Biochemist: The target is a rhodanese-like domain-containing protein from Myxococcota: MRDLVHTYFHLPERLDRKTVRELKRRVRAGEVVLVDLRPAEEHAAGHPSGAIHAPADALDAHLDAIPADREVVAFCRGRFCVVAEEGTRRLREAGLSATNLGASPAHLMRFGYPAEAALRPARVTEASD

The starting binder is a nanobody: QVQLQESGGGLVQAGGSLRLSCAASGRPFIGWRMGWYRQAPGKERELVATIRGTVFIKYADSVRGRFTIARDNAKNTVYLQMNSLNPEDTAVYYCNAGNRVHPTGGLEDYWGQGTQVTVSS

Computed backbone of the complex, before any changes:
């Protein structure tokens, strides 16, 4: 009896260093833009460098920031994020050529994608005096 | 060369209907925001309706429920169906297409020449 259960339940990471290197190359070449579907607080705390913020719950209000003539790679929190699939579908309904990354931004950055965070004002009023 | 060409304007009685068309040429506009603006004499140009893709539609409050925007990507054309027209809808109607050229760069906008709509009472 063949062990189809072992094959079926093997959950390899879909993202590897080769894929990340190629994605980086395509973004730098202007072929691809990354779109971050996460809430504003998560985007501000850290995201792949140059990712366009278009939170899924306010996608309509952010569509004008996304170039219509580029491939869009959208992401949320990870491989099984329902928000990412729905957001990608809605980007396609807007006429964009969109693909779900299928991985978390943290995983992308761990494999060599540059990270960026929003500037934060000094928080002197919280603790310094 | 991108061109936007409006048609369908004219004179109509209050309560009547008109259908404006905007034929775009020079490239496909799939994914571009397209829409209609209007400018009445002595007033600033104002948004009437925009559409992006097939489902992302916005209307000015003054036309909601009376006007319908639609696009036909196969014909590269955007329509504005205007029902229950009143004299305050009298204006020159302009077609617009817009897209962000680069994530950090500028916007690209194209405008039509405009078509006159006059609603008489």
């Amino acid at each position: 009896m063949r062990d189809l259960v072992h094959t079926y339940f093997h959950l390899p990471e879909r993202l590897d260093r080769k894929t990340v290197r190629e994605l980086k190359r395509r973004v730098r070449a202007g072929e691809v833009v990354l779109v971050d579907l996460r809430p504003a607080e998560e985007h501000a705390a850290g995201h792949p460098s140059g990712a366009i913020h278009a939170p899924a719950d306010a996608l309509d209000a952010h569509l004008d920031a996304i170039p219509a003539d580029r491939e869009v790679v959208a992401f949320c929190r990870g491989r099984f994020c329902v928000v990412a699939e729905e957001g990608t579908r809605r980007l396609r309904e807007a006429g964009l050529s969109a693909t779900n990354l299928g991985a978390s931004p943290a995983h992308l950055m761990r494999f060599g994608y540059p990270a960026e965070a929003a500037l934060r004002p000094a928080r002197v009023t919280e603790a310094s005096d | 060369q991108v061109q936007l060409q409006e048609s369908g304007g004219g004179l109509v009685q209050a309560g009547g209907s008109l259908r404006l068309s905007c034929a775009a040429s020079g490239r496909p506009f799939i994914g571009w925001r397209m829409g209609w603006y209007r400018q009445a004499p002595g007033k600033e140009r104002e948004l009437v309706a925009t559409i992006r893709g097939t489902v992302f539609i916005k209307y000015a409050d003054s036309v909601r429920g009376r006007f319908t925007i639609a696009r036909d990507n196969a014909k590269n054309t955007v329509y504005l169906q205007m029902n229950s027209l009143n004299p305050e809808d009298t204006a020159v109607y302009y077609c617009n297409a817009g897209n962000r050229v680069h994530p950090t760069g500028g916007l690209e906008d194209y405008w039509g020449q405009g078509t006159q709509v006059t609603v008489s009472s």

How does it sit, numbering each chain sequentially rather than by an antibody scheme?

Structural biologist: Every structure and binding verdict here is computed, not measured. The nanobody's CDR2 lays Phe56 against target Asp60, Leu63, Arg90, Glu93 and Ala94, while binder Gly53 and Thr54 form backbone hydrogen bonds with target Ala94 and Glu93. Binder Arg33 and Arg52 make salt bridges to target Asp64, and CDR3 follows the target loop from Pro67 to Arg70.

Biochemist: That is our incumbent. What happens with Gly53→Ile, Phe56→Tyr and His102→Ser in one step?

Structural biologist: Predicted binding is greatly reduced, and no reliable pose emerges. Isoleucine may crowd the backbone pairing with target Ala94, and tyrosine adds a hydroxyl to a well-packed ring. Binder His102 only grazes the target beforehand, but the three effects cannot be separated.

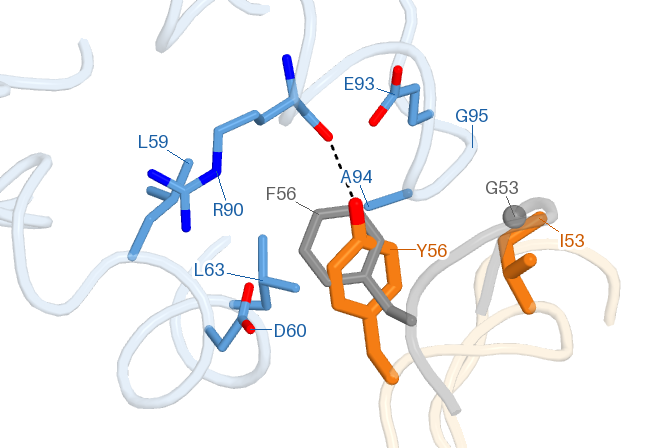
Phe56→Tyr and Gly53→Ile, with old side chains gray, new ones orange and target residues, including Leu63, Glu93 and Ala94, blue. Only one of the repeated predictions is pictured each time, with dashes for its possible hydrogen bonds; the discussion ignores those that don't recur across predictions.

Biochemist: What about Arg52→Pro?

Structural biologist: It is predicted to impair binding severely, leaving the nanobody's placement uncertain. The arginine pairs with target Asp64, rests on Leu63 and hydrogen-bonds to the backbone of Leu63 and Ile66. Proline has neither the charge nor the hydrogen-bond donors, and may also distort CDR2.

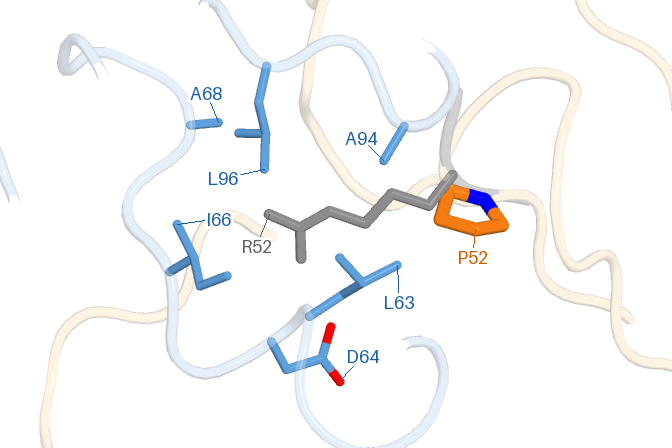
Arg52→Pro laid onto the earlier pose, beside target Leu63, Asp64 and Ile66.

Biochemist: And Gly53→Ser?

Structural biologist: That scores far below the incumbent, again without a dependable pose. Even a small side chain is poorly tolerated, suggesting that the backbone bond to target Ala94 needs glycine's close approach or its unusual backbone angles.

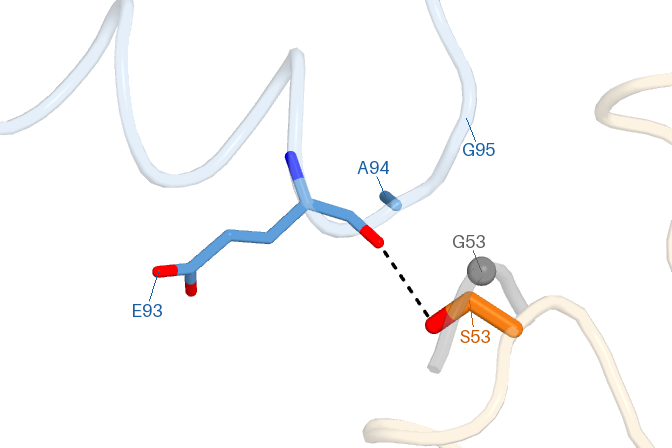
Gly53→Ser beside target Glu93, Ala94 and Gly95.

Biochemist: How does His102→Arg fare?

Structural biologist: It is expected to be a weaker binder. Like histidine, arginine only brushes target Pro67 and Arg70, so the contacts do not explain the drop. Repulsion from that target arginine is one possibility.

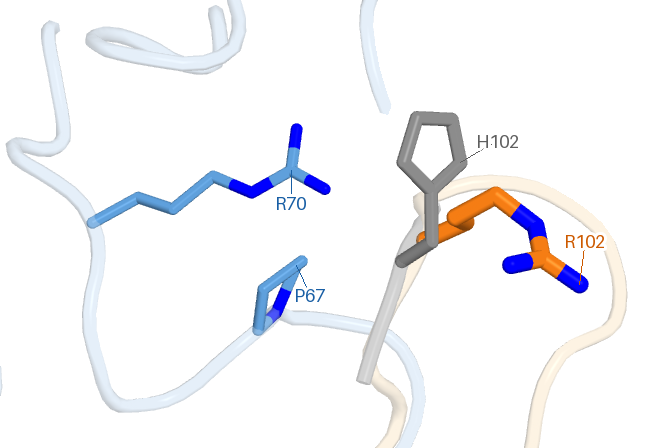
His102→Arg near target Pro67 and Arg70.

Biochemist: What about Gly98→Trp with His102→Tyr?

Structural biologist: The modelled interface improves, and both edits carry forward. Tryptophan lies against target Asp64, where glycine has no lasting contact. Tyrosine settles against target Gly30, Val33, Pro67 and Arg70, and its backbone hydrogen-bonds to Arg70. The added aromatic packing probably outweighs the losses: binder Arg27's salt bridge to target Asp69, Val101's bond to target Arg70 and Pro103's contact with target Ile52. Neither edit can take sole credit.

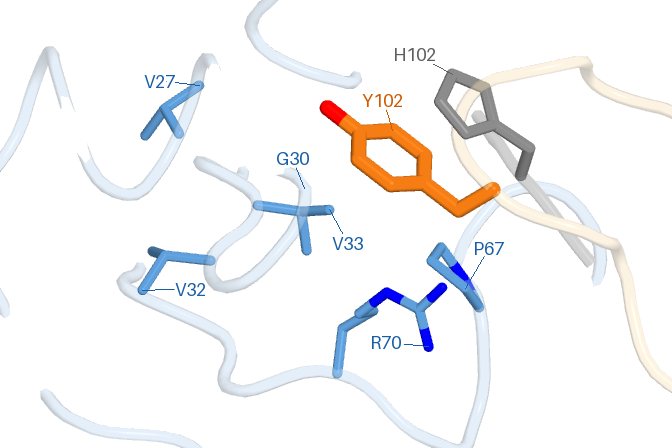
His102→Tyr among target Gly30, Val33, Pro67 and Arg70.

Biochemist: And Ile30→Asn, Gly31→Ala and Thr104→Asp?

Structural biologist: Predicted binding is improved, making this the incumbent. Binder Asn30 largely gives up isoleucine's contact with target Gly95, but Ala31 now nestles against target Ala68, Gly95 and Leu96. Binder Asp104, like the threonine, makes no stable contact. Elsewhere, target Asp69 regains its salt bridge with binder Arg27 and gains a hydrogen bond from Trp32. Alanine's methyl plausibly fills a small gap, though this step does not isolate it.

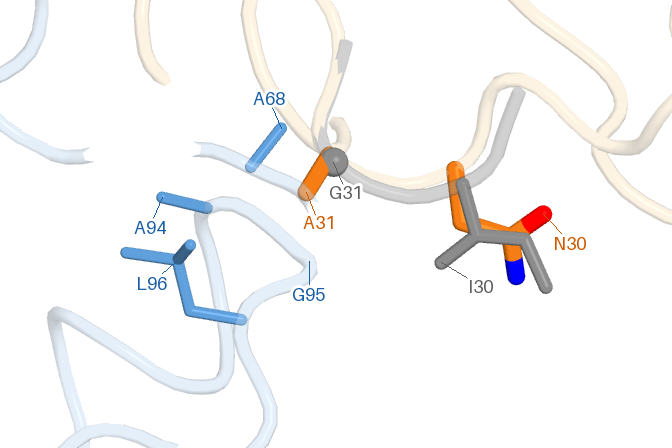
Gly31→Ala and Ile30→Asn beside target Ala68, Gly95 and Leu96.

Biochemist: What do Trp98→Tyr and Tyr102→Arg do?

Structural biologist: The pair scores below the incumbent. Either ring at binder position 98 meets target Asp64, and in this comparison both residues at 102 only skim target Pro67 and Arg70. The contacts reveal little, although a smaller ring or an added positive charge could contribute.

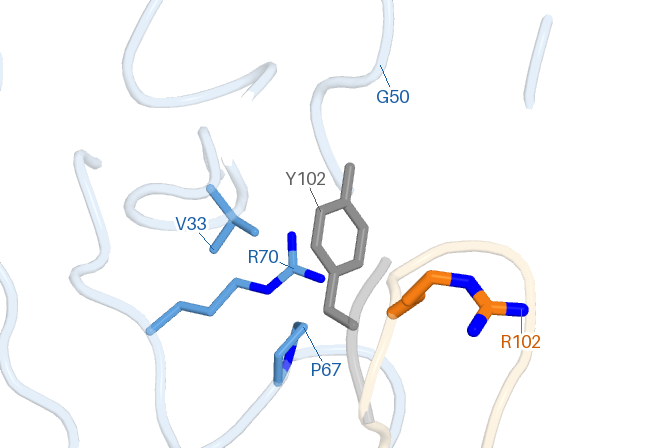
Tyr102→Arg near target Val33, Gly50, Pro67 and Arg70.

Biochemist: How about Asn30→Tyr with Asn99→Arg?

Structural biologist: Predicted binding is reduced. Binder position 30 stays marginal. Arginine trades asparagine's hydrogen bonds, to the backbone of target Ala68 and to Asp69, for an Asp69 salt bridge. Target Ala68 gains a backbone bond with binder Arg100 but loses contact with Trp32. The trade seems unfavorable, though either edit could be responsible.

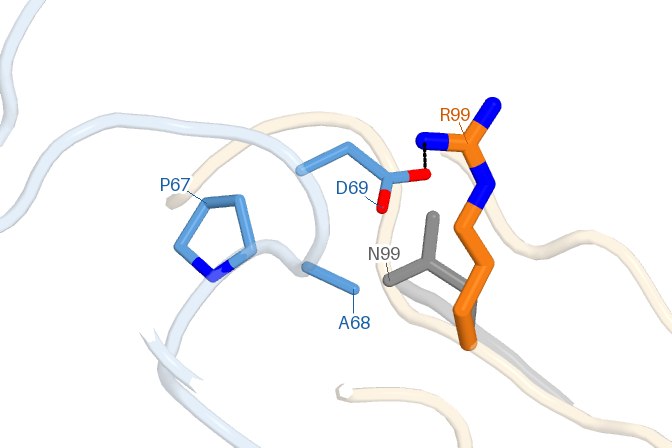
Asn99→Arg beside target Pro67, Ala68 and Asp69.

Biochemist: And Gly53→Phe with Thr54→Glu?

Structural biologist: The modelled interface deteriorates sharply, with no trustworthy pose. A bulky ring probably disrupts the backbone pairing with target Ala94, consistent with the other replacements of this glycine. Glutamate might also repel target Glu93, which the incumbent's threonine touches lightly.

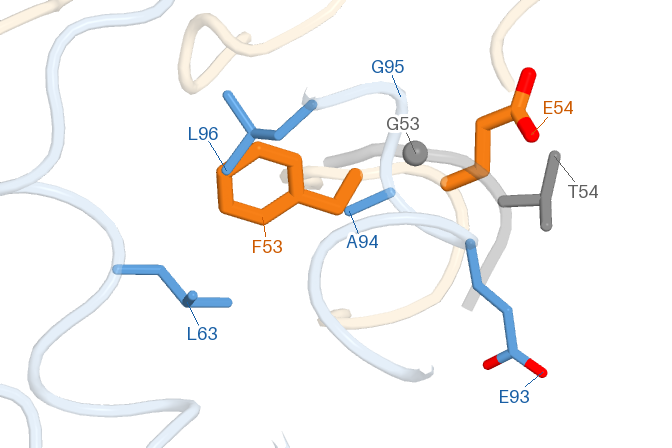
Gly53→Phe and Thr54→Glu near target Glu93, Ala94 and Gly95.

Biochemist: What happens with Leu107→Arg?

Structural biologist: This is expected to be a stronger binder and becomes the incumbent. Neither side chain holds a steady contact, so the effect may be indirect. Binder Lys58 gains a salt bridge to target Asp64, while binder Arg52 and Tyr102 pick up hydrogen bonds to the target backbone at Ile66 and Gly50, respectively. Binder Arg27 and Trp32 lose their links to target Asp69.

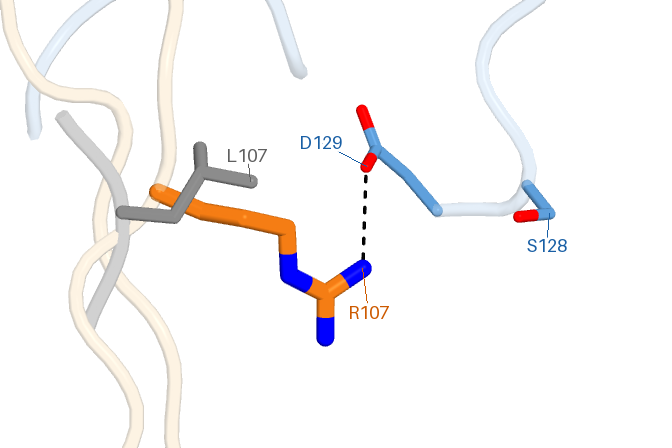
Leu107→Arg with target Ser128 and Asp129.

Biochemist: What does Asn99→Arg do on its own?

Structural biologist: It is predicted to impair binding greatly. Asparagine rests on target Ala68 and hydrogen-bonds to its backbone; arginine gives up both to lie against and pair with target Asp69. A short amide apparently fits this loop better than a long side chain of complementary charge.

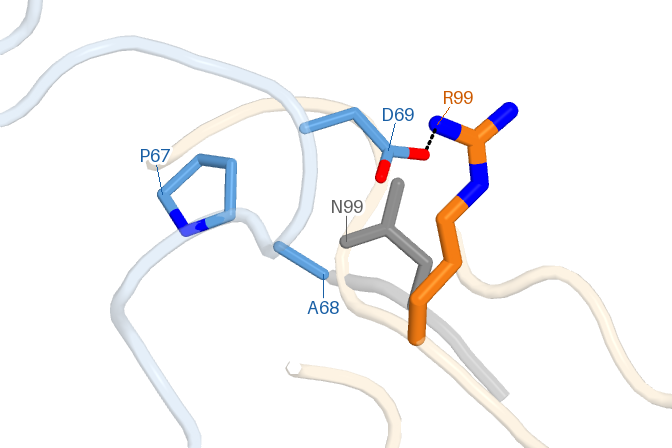
Asn99→Arg at target Pro67, Ala68 and Asp69.

Biochemist: And Asn99→Arg alongside Met34→Ile and Asp109→Ser?

Structural biologist: That scores far below the incumbent. Binder positions 34 and 109 have no lasting contact before or after. Arg99 touches target Ala68 and pairs with Asp69, but lacks the backbone bond. Binder Arg100 and Val101 gain contacts while Trp32, Lys58 and Tyr102 lose some, so the rearrangement does not appear to compensate.

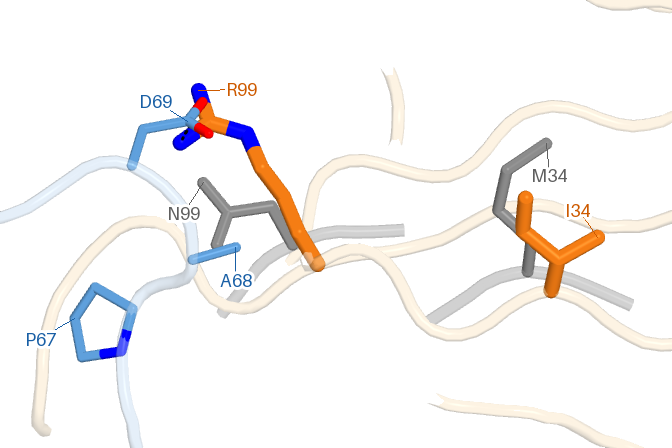
Asn99→Arg and Met34→Ile with target Pro67, Ala68 and Asp69.

Biochemist: What about Pro28→Val with Asn99→Arg?

Structural biologist: Predicted binding is much reduced. Neither residue at binder position 28 engages the target, and arginine again swaps the hold on target Ala68 for an Asp69 salt bridge. Binder Asn30 and Tyr102 gain some packing, but Trp32 and Arg100 lose some, and Tyr102's bond to target Gly50 disappears.

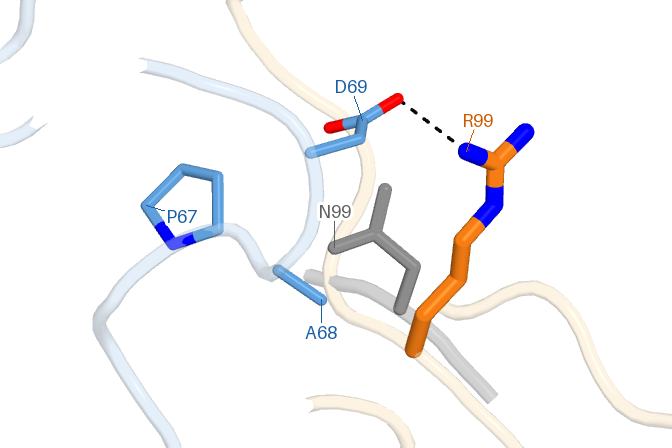
Asn99→Arg near target Pro67, Ala68 and Asp69.

Biochemist: How do Arg100→Asp, Tyr102→Thr and Arg107→Lys fare?

Structural biologist: The modelled interface deteriorates badly, and the pose changes. In the incumbent, Arg100 bonds to the backbone of target Asp64 and rests on Ala65, while Tyr102 covers target Val33, Ile52, Pro67 and Arg70. All three new residues merely graze other parts of the target. An acid near target Asp64 and the loss of the ring could each unsettle the original site.

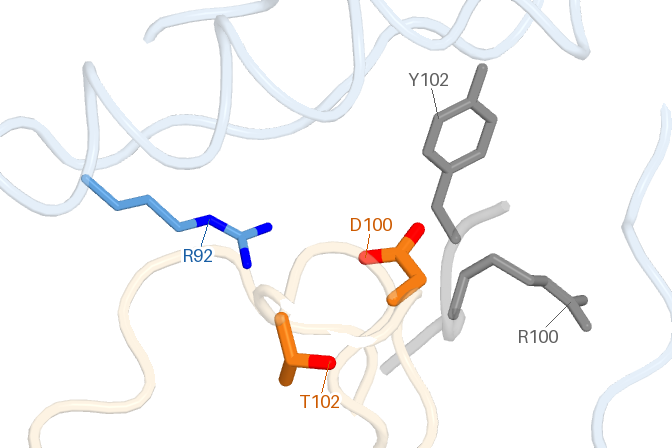
Tyr102→Thr and Arg100→Asp near target Arg92, with the old binder laid onto the new pose.

Biochemist: And Val55→Thr with Asn99→Arg?

Structural biologist: It is expected to be a far weaker binder. The more polar threonine loosens valine's contact with target Glu93. Arginine again pairs with target Asp69 without bonding to the Ala68 backbone, a loss shared by every Arg99 variant and a likely contributor here.

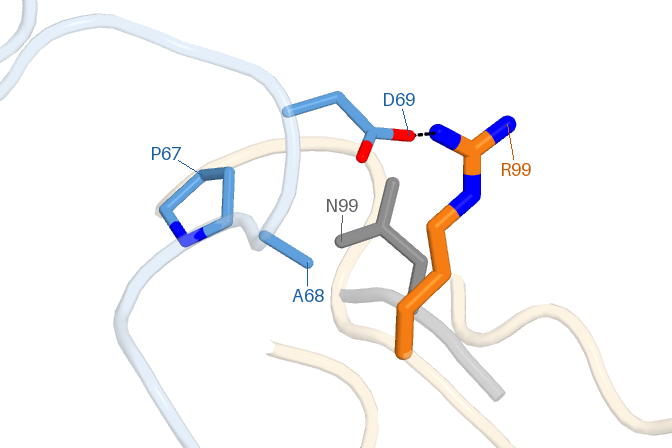
Asn99→Arg alongside target Pro67, Ala68 and Asp69.

Biochemist: Which design comes out best?

Structural biologist: The incumbent carrying Ile30→Asn, Gly31→Ala, Gly98→Trp, His102→Tyr, Thr104→Asp and Leu107→Arg. It scores far above the start, with a confidently predicted interface. Its sequence is: QVQLQESGGGLVQAGGSLRLSCAASGRPFNAWRMGWYRQAPGKERELVATIRGTVFIKYADSVRGRFTIARDNAKNTVYLQMNSLNPEDTAVYYCNAWNRVYPDGGREDYWGQGTQVTVSS

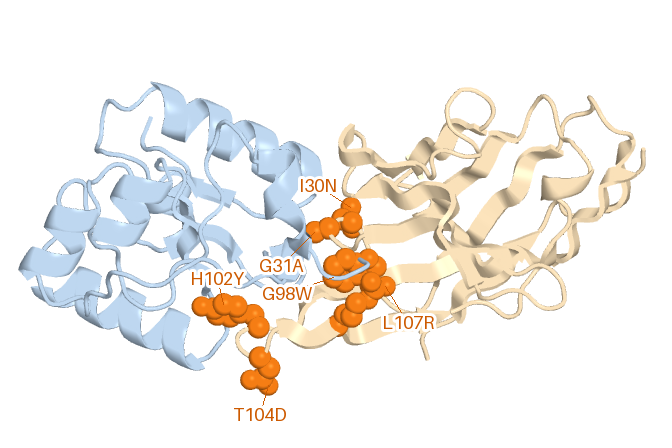
The final complex, with the target pale blue, the binder pale orange and side chains that differ from the start as orange spheres.

Biochemist: So what does this target want from a binder?

Structural biologist: The predictions favor hydrogen bonds to its exposed backbone, from binder Arg52, Gly53, Thr54, Asn99 and Arg100. They favor positive partners for target Asp64, supplied by binder Arg33, Arg52 and Lys58. Packing comes from aromatics at binder positions 32, 56, 98 and 102, valine at 55 and a small alanine at 31, though their individual contributions are not isolated. Arginine is preferred to leucine at binder position 107, without a direct contact to explain it. In the binder, the predictions argue against adding a side chain at 53, proline at 52, arginine at 102, and trading Asn99's backbone hydrogen bond for an arginine salt bridge.